RimM is a bacterial ribosome maturation factor that helps assemble the small ribosomal subunit, and the target here was a RimM sequence from Bacteroidales. The binder's site on it was a largely hydrophobic stretch of strands, bordered by the N-terminal tail and some acidic side chains. Every structure and outcome below was computed, with no measurements involved.

Target sequence: MITSNEIAPVGKVIKSHGFNGELAIACNADFNMEACDYFVFDIEGIFVPFFIAEYRFKDSTTTIVRFDGIINETAAREFFGKTVYVKKELLNETIKTEVSLEYFVGFSVETQQGNLGTVDNVDDSTANTLLIVGDKLIPINESLIDDIDHDKRILYMNLPEGLLDL

Starting design, a 79-residue minibinder: SYIDVFREMLYMSDEELEEALAEIEEMAKNMSKEEKRELLRSIKRLHRELEEAGEEDEEVINNLYRIFREVVRIVRASQ

Folding the sequences together gives this model.
């Protein structure tokens, strides 16, 4: 069964496209579309996969998709405005992880234990990249990031209990 | 409640399941809005039962999702 920790948001359904059940999806994350067999939607609190019959890129941010069993504009309307989810393994592309971690300098770090302070610097001299937050050395990788608020410059992290003892 | 019917459908072959889904769609033509909502409630309950039981059989889970998608289509498509 699909759980929330297995998937990530990558876009949103904008509108129908044409009369044959095609949907225009605005993608805001880079993921491996060629390996993607299905998109996931939250239907009444349950994550349900919808298998992709056909897709094509309309432009750099918009993908046209037709799902199995969705054959007309009326059926397609159920998806309008819905968040599109994919398996997290499709997001393990290097492009998202290649964002300079120096970008986070100046972000506040929020955790389940509270605010840890502001990122002063990043140490990537080893295989384990570290955020320097005051006197703290905080490891960072994709699994430890809960969310990023780019506008407020807040990095939400889910840190294991052992890290709090450092 | 439709949960017992849906539970039996989890173990059907592809052909049997397709026939059972077609019967539900035909029956739904005469259902009230409330009866259609009961279809949705029943499949949501079945999903919770399988989730709590830790179901791992991919064929069973795929059949669950096939039933779920058809029920959603019946309840929400162009209503």
């Amino acid at each position: 069964m699909i759980t929330s920790n297995e998937i990530a948001p990558v876009g949103k359904v904008i509108k129908s496209h044409g009369f044959n059940g095609e949907l225009a999806i605005a993608c805001n994350a880079d993921f491996n579309m060629e390996a993607c067999d299905y998109f996931v939607f939250d239907i009444e609190g349950i994550f349900v996969p919808f298998f992709i019959a056909e897709y094509r890129f309309k432009d750099s941010t918009t993908t046209i998709v037709r799902f199995d069993g969705i054959i007309n504009e009326t059926a397609a309307r159920e998806f309008f405005g819905k968040t599109v989810y994919v398996k997290k393994e499709l997001l393990n592309e290097t492009i998202k992880t290649e964002v300079s971690l120096e970008y986070f300098v100046g972000f506040s770090v929020e955790t389940q234990q509270g605010n840890l302070g502001t990122v002063d610097n990043v140490d990537d001299s080893t295989a384990n990249t570290l955020l320097i937050v005051g006197d703290k050395l905080i490891p960072i990788n994709e699994s430890l990031i809960d969310d990023i608020d780019h506008d407020k410059r807040i990095l939400y992290m889910n840190l294991p209990e052992g890290l709090l003892d450092l | 409640s439709y949960i017992d019917v849906f539970r039996e459908m989890l173990y059907m072959s592809d052909e049997e399941l397709e026939e059972a889904l077609a019967e539900i769609e035909e029956m739904a033509k005469n259902m009230s809005k409330e009866e259609k909502r009961e279809l949705l409630r029943s499949i949501k309950r079945l999903h919770r039962e399988l989730e709590e039981a830790g179901e791992e059989d991919e064929e069973v889970i795929n059949n669950l999702y096939r039933i779920f998608r058809e029920v959603v289509r019946i309840v929400r498509a162009s209503q």

The starting binder met the target with its third and fourth helices. Its H47, L50, E51, I61 and L64 gathered around target M1, while Y65, F68 and R69 lay across the strands. Its R37 and R76 formed salt bridges with target E44, and its K44 hydrogen-bonded to that glutamate's backbone. Each mutant added one substitution to the running best, the best design found up to that point.

## Mutant 1: F68H

The F68H mutant's predicted binding paralleled that of the starting design. On helix 4, F68 had rested against target I43, I46 and V48. Histidine kept those neighbours and added a hydrogen bond to the I43 backbone, while other contacts shifted and the salt bridge from binder R37 disappeared. The new bond may have offset the cost of putting a more polar ring on a greasy patch. The substitution was not kept.

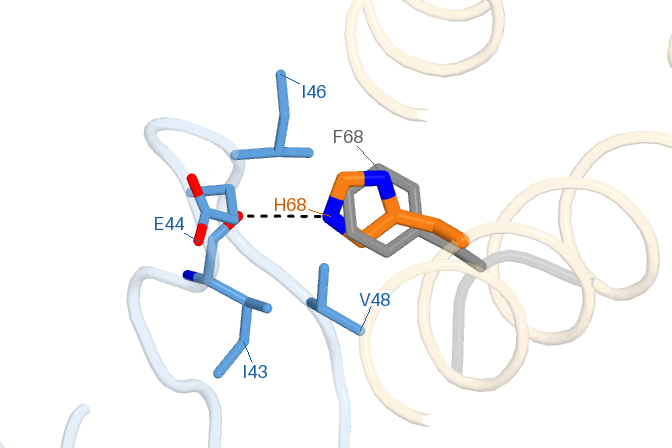
F68H, with the old side chain in gray, the new one in orange and target I43, E44, I46 and V48 in blue. Only one of the repeated predictions is pictured each time, with dashes for its possible hydrogen bonds; the discussion ignores those that don't recur across predictions.

## Mutant 2: S42L

The binder with S42L was a stronger predicted hit than the starting design, and became the running best. Neither serine nor leucine at this helix 3 position touched the target consistently. Elsewhere, binder R69 traded target F51 for V48 and the R37 salt bridge was lost, which hardly explains a gain. Leucine favors helices more than serine does, so it may have steadied the binder's fold.

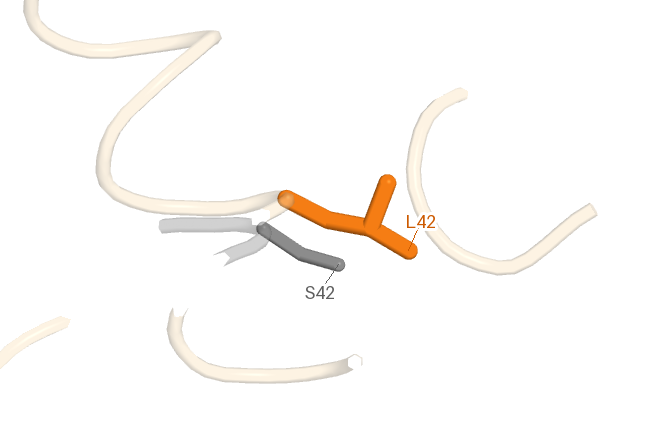
S42L, with no target residue close enough to be drawn.

## Mutant 3: Y65N

Y65N made predicted binding weaker. From helix 4, Y65 had lain against target V48 and P49 and hydrogen-bonded to the backbone of target I2. Asparagine only grazed P49. It was probably too short to link the strand to the N-terminal tail as tyrosine had, and Y65 stayed.

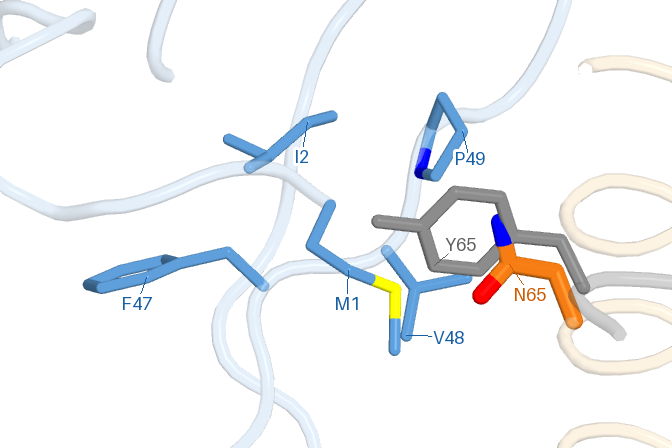
Y65N, with target M1, I2, F47, V48 and P49.

## Mutant 4: R69Q

In the model, R69Q appeared to leave the binder no better or worse at binding the target. Glutamine on helix 4 leaned on target V48 and F50 just as arginine had, though binder R76 lost touch with target E78. This suggested that a positive charge at position 69 was dispensable. The running best was unchanged.

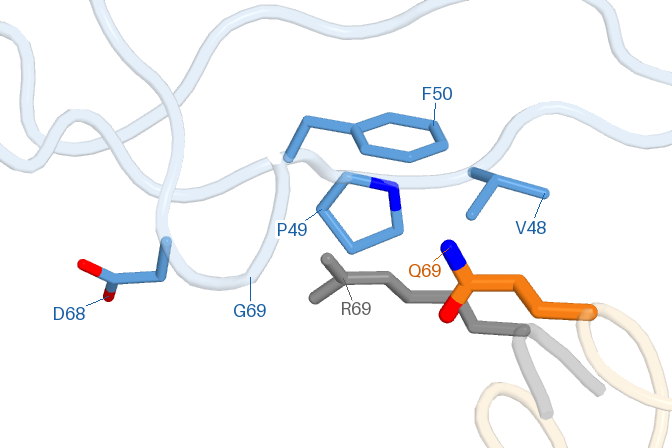
R69Q, with target V48, P49, F50, D68 and G69.

## Mutant 5: L50Q

Assessed for binding to the target, the L50Q mutant was predicted to hold about as strongly as the running best. L50, on helix 3, had only brushed target M1. Glutamine made fuller contact with it, while binder R76 again parted from target E78. This spot seemed to accept a polar side chain as readily as a hydrophobic one, and leucine was retained.

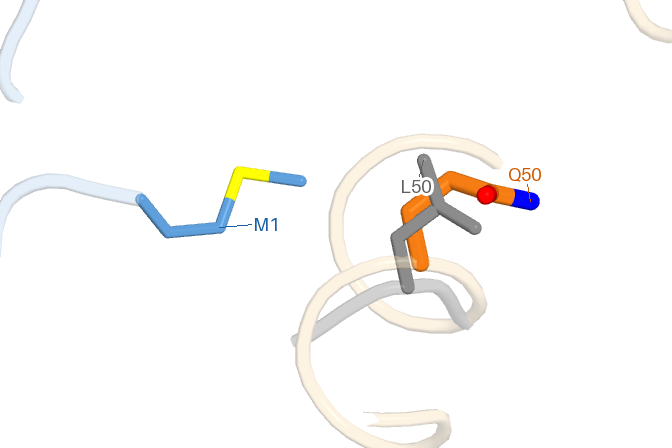
L50Q, with target M1.

## Mutant 6: I61A

The I61A mutant outperformed the running best in predicted binding. Both isoleucine and alanine at this helix 4 position touched target M1. With alanine in place, binder L50 settled against M1 and binder F68 reached target E44, while binder H47 lost M1 and R76 lost target E78. The smaller side chain may have let the helices seat more comfortably around the target's tail. I61A was carried forward with S42L.

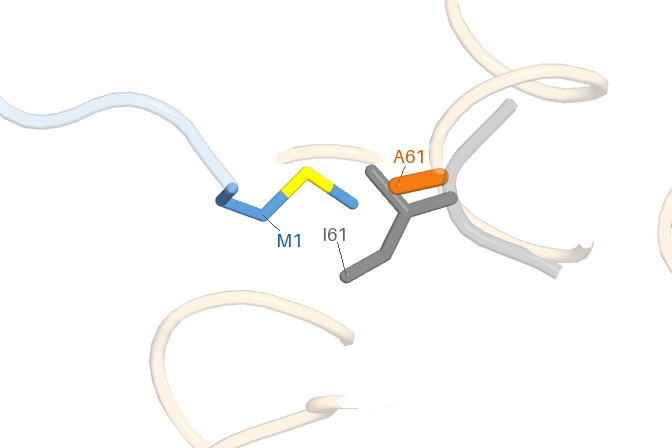
I61A, with target M1.

## Mutant 7: S13T

With S13T, the binder was a predicted hit comparable to the running best. Position 13 sat in a binder loop, where neither of these similar hydroxyl-bearing residues had a lasting contact with the target. Binder A61 lost contact with target M1, at no evident cost. The substitution was dropped.

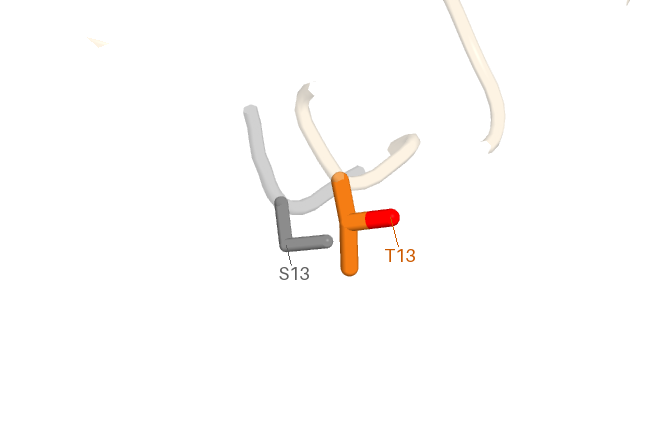
S13T, with no target residue near enough to show.

## Mutant 8: Y65L

Y65L made computed binding much weaker. Leucine still met target P49, but gave up V48 and the hydrogen bond to the I2 backbone, and binder A61 lost target M1. Hydrophobicity alone was apparently not enough at this helix 4 position, since leucine has neither tyrosine's flat ring nor its hydroxyl. The running best kept Y65.

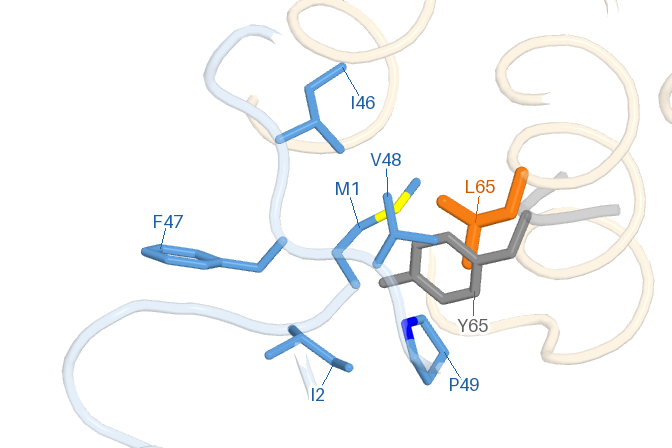
Y65L, with target M1, I2, I46, F47, V48 and P49.

## Mutant 9: R69F

As modelled, R69F appeared to leave the binder better at binding the target. In the running best, this helix 4 arginine had touched target V48 and F50 and hydrogen-bonded to the backbone of target D68. Phenylalanine gave up that bond and V48, kept F50, and reached target I43, I70, E78 and F79. Binder Y65 also gained target M1, and binder R76 regained E78.

The ring's new surroundings were mostly hydrophobic, and burying it among them probably outweighed the lost hydrogen bond. That reading fits R69Q, which removed the charge without reaching this patch and brought no gain. R69F joined the running best.

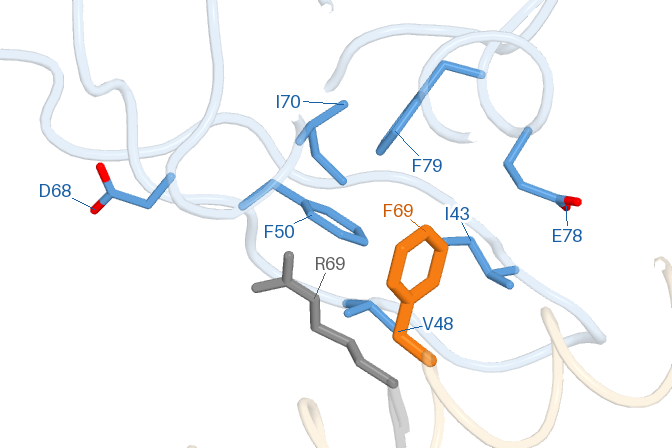
R69F, with target I43, V48, F50, D68, I70, E78 and F79.

## Mutant 10: Y65H

The Y65H mutant was predicted to bind the target far less strongly than the running best, and was discarded. Histidine preserved the contacts with target V48 and P49 but lost M1 and the hydrogen bond to I2. Binder A61 also let go of M1.

Asparagine, leucine and histidine had all lost the I2 bond, and all had fared worse. Since even a ring that held on to the strand fell short, tyrosine's value likely lay in carrying a hydroxyl far enough to reach the tail's backbone.

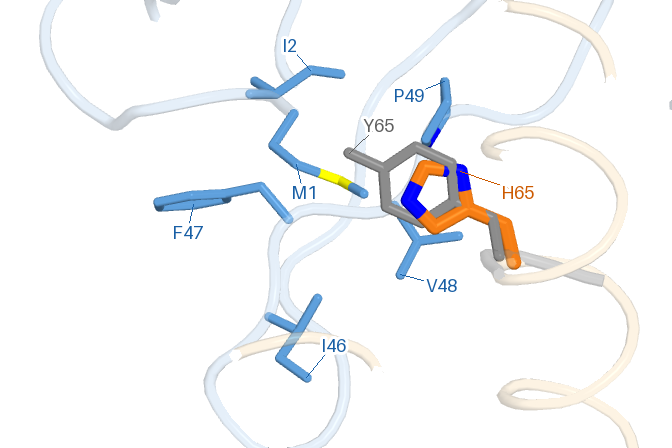
Y65H, with target M1, I2, I46, F47, V48 and P49.

## Mutant 11: E23R

The E23R mutant's modelled binding matched that of the running best. The substitution reversed a charge on helix 2, but neither side chain engaged the target and the interface contacts stayed the same. Charge at this position seemed to matter little, and E23 remained.

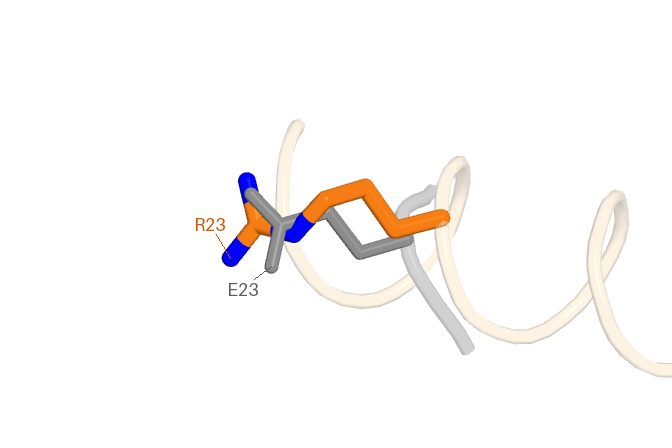
E23R, with no target residue within drawing range.

## Mutant 12: H47I

The binder with H47I was a far weaker predicted hit than the running best. On helix 3, isoleucine touched target I46 as histidine had. However, binder L50 and A61 both lost target M1, and binder R73 replaced R76 against target E78. A side chain that branches close to the backbone may have disturbed how the helix sat, though its own contacts did not explain so large a drop. H47 was kept.

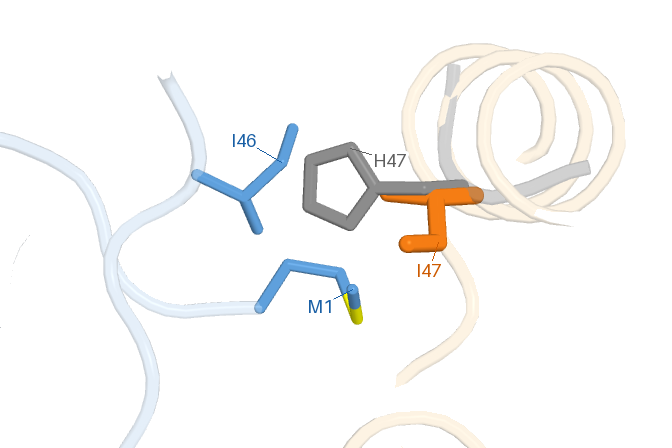
H47I, with target M1 and I46.

## Mutant 13: H47W

H47W made predicted binding much weaker. Tryptophan kept histidine's contact with target I46 and also reached M1, while binder A61 and Y65 lost their hold on M1. The bulky ring may have nudged the tail away from helix 4. Taken with H47I, this suggested that histidine's compact shape or polarity suited the spot better than added hydrophobicity. The substitution was rejected.

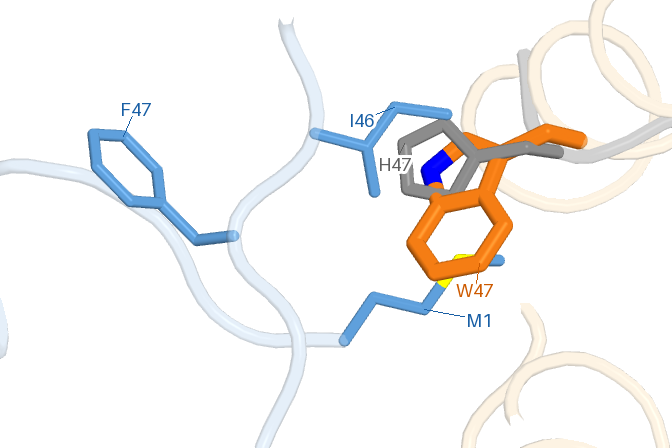
H47W, with target M1, I46 and F47.

## Mutant 14: R73Q

In the model, R73Q appeared to leave the binder better at binding the target. R73, on helix 4, had no consistent partner, whereas glutamine lightly brushed T74, A75 and E78 on a target helix. Binder R76 no longer nestled against E78. Such faint new contacts offer only a partial explanation, but a shorter, neutral side chain may have fitted this edge more easily. R73Q was carried forward.

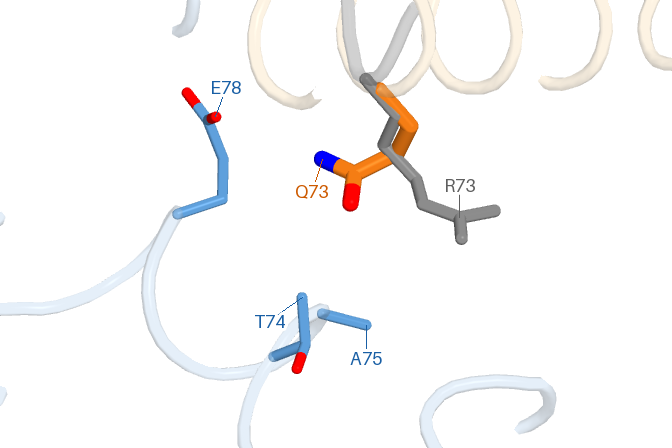
R73Q, with target T74, A75 and E78.

## Mutant 15: M12Y

Assessed against the target, the M12Y mutant was expected to bind about as strongly as the running best. Neither methionine nor tyrosine in this binder loop made sustained contact with the target, and no other contacts changed. As with neighbouring S13T, the substitution seemed too far from the interface to matter, and it was not kept.

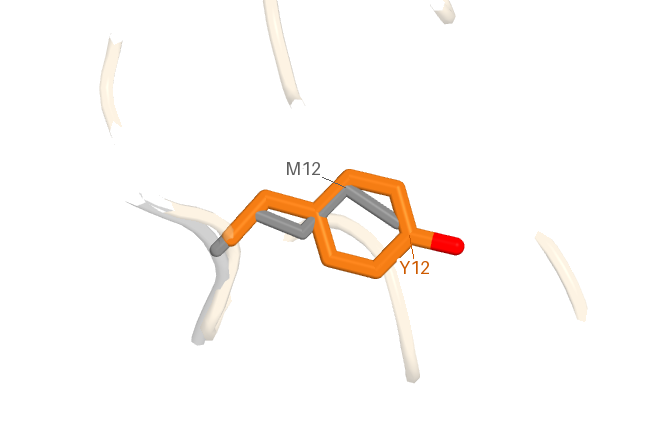
M12Y, with no target residue close enough to appear.

## The resulting design

The best design overall combined S42L, I61A, R69F and R73Q. It was predicted to bind far better than the starting design, and its interface was modelled with confidence.

Final sequence: SYIDVFREMLYMSDEELEEALAEIEEMAKNMSKEEKRELLRLIKRLHRELEEAGEEDEEVANNLYRIFFEVVQIVRASQ

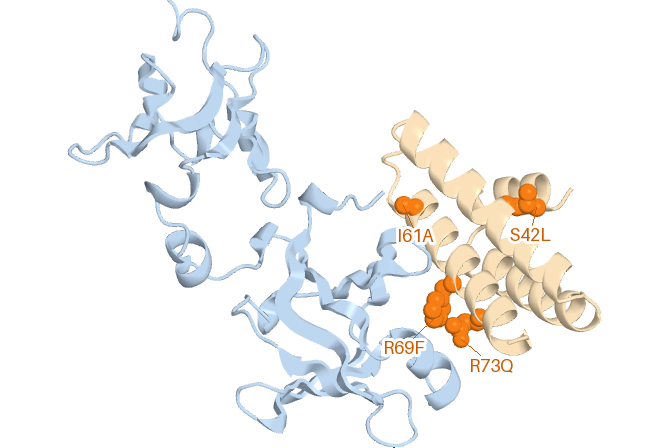
The whole final complex, with the target in pale blue, the binder in pale orange and the side chains that differ from the start as orange spheres.

## What RimM wanted from a binder

The predictions favored an interface carried by rings on binder helix 4. Position 65 called for tyrosine, lying on target V48 and P49 while bonding to the I2 backbone. Position 69 did best with phenylalanine, set among target I43, F50, I70 and F79. Position 68 covered target I43, I46 and V48 about equally well with phenylalanine or histidine.

Around that core, the predictions favored histidine at binder position 47, a small alanine at 61 beside target M1, a neutral glutamine at 73 and a helix-friendly leucine at 42, off the interface. Binder K44 and R76 formed salt bridges with target E44 in the final design, and R76 also paired with E78, although neither binder position was tested by substitution.

The changes to avoid, by these predictions, were swapping Y65 for a side chain unable to reach the tail's backbone and putting a branched or bulky hydrophobic residue in place of H47. The substitutions tried at binder positions 12, 13, 23 and 50 made little predicted difference.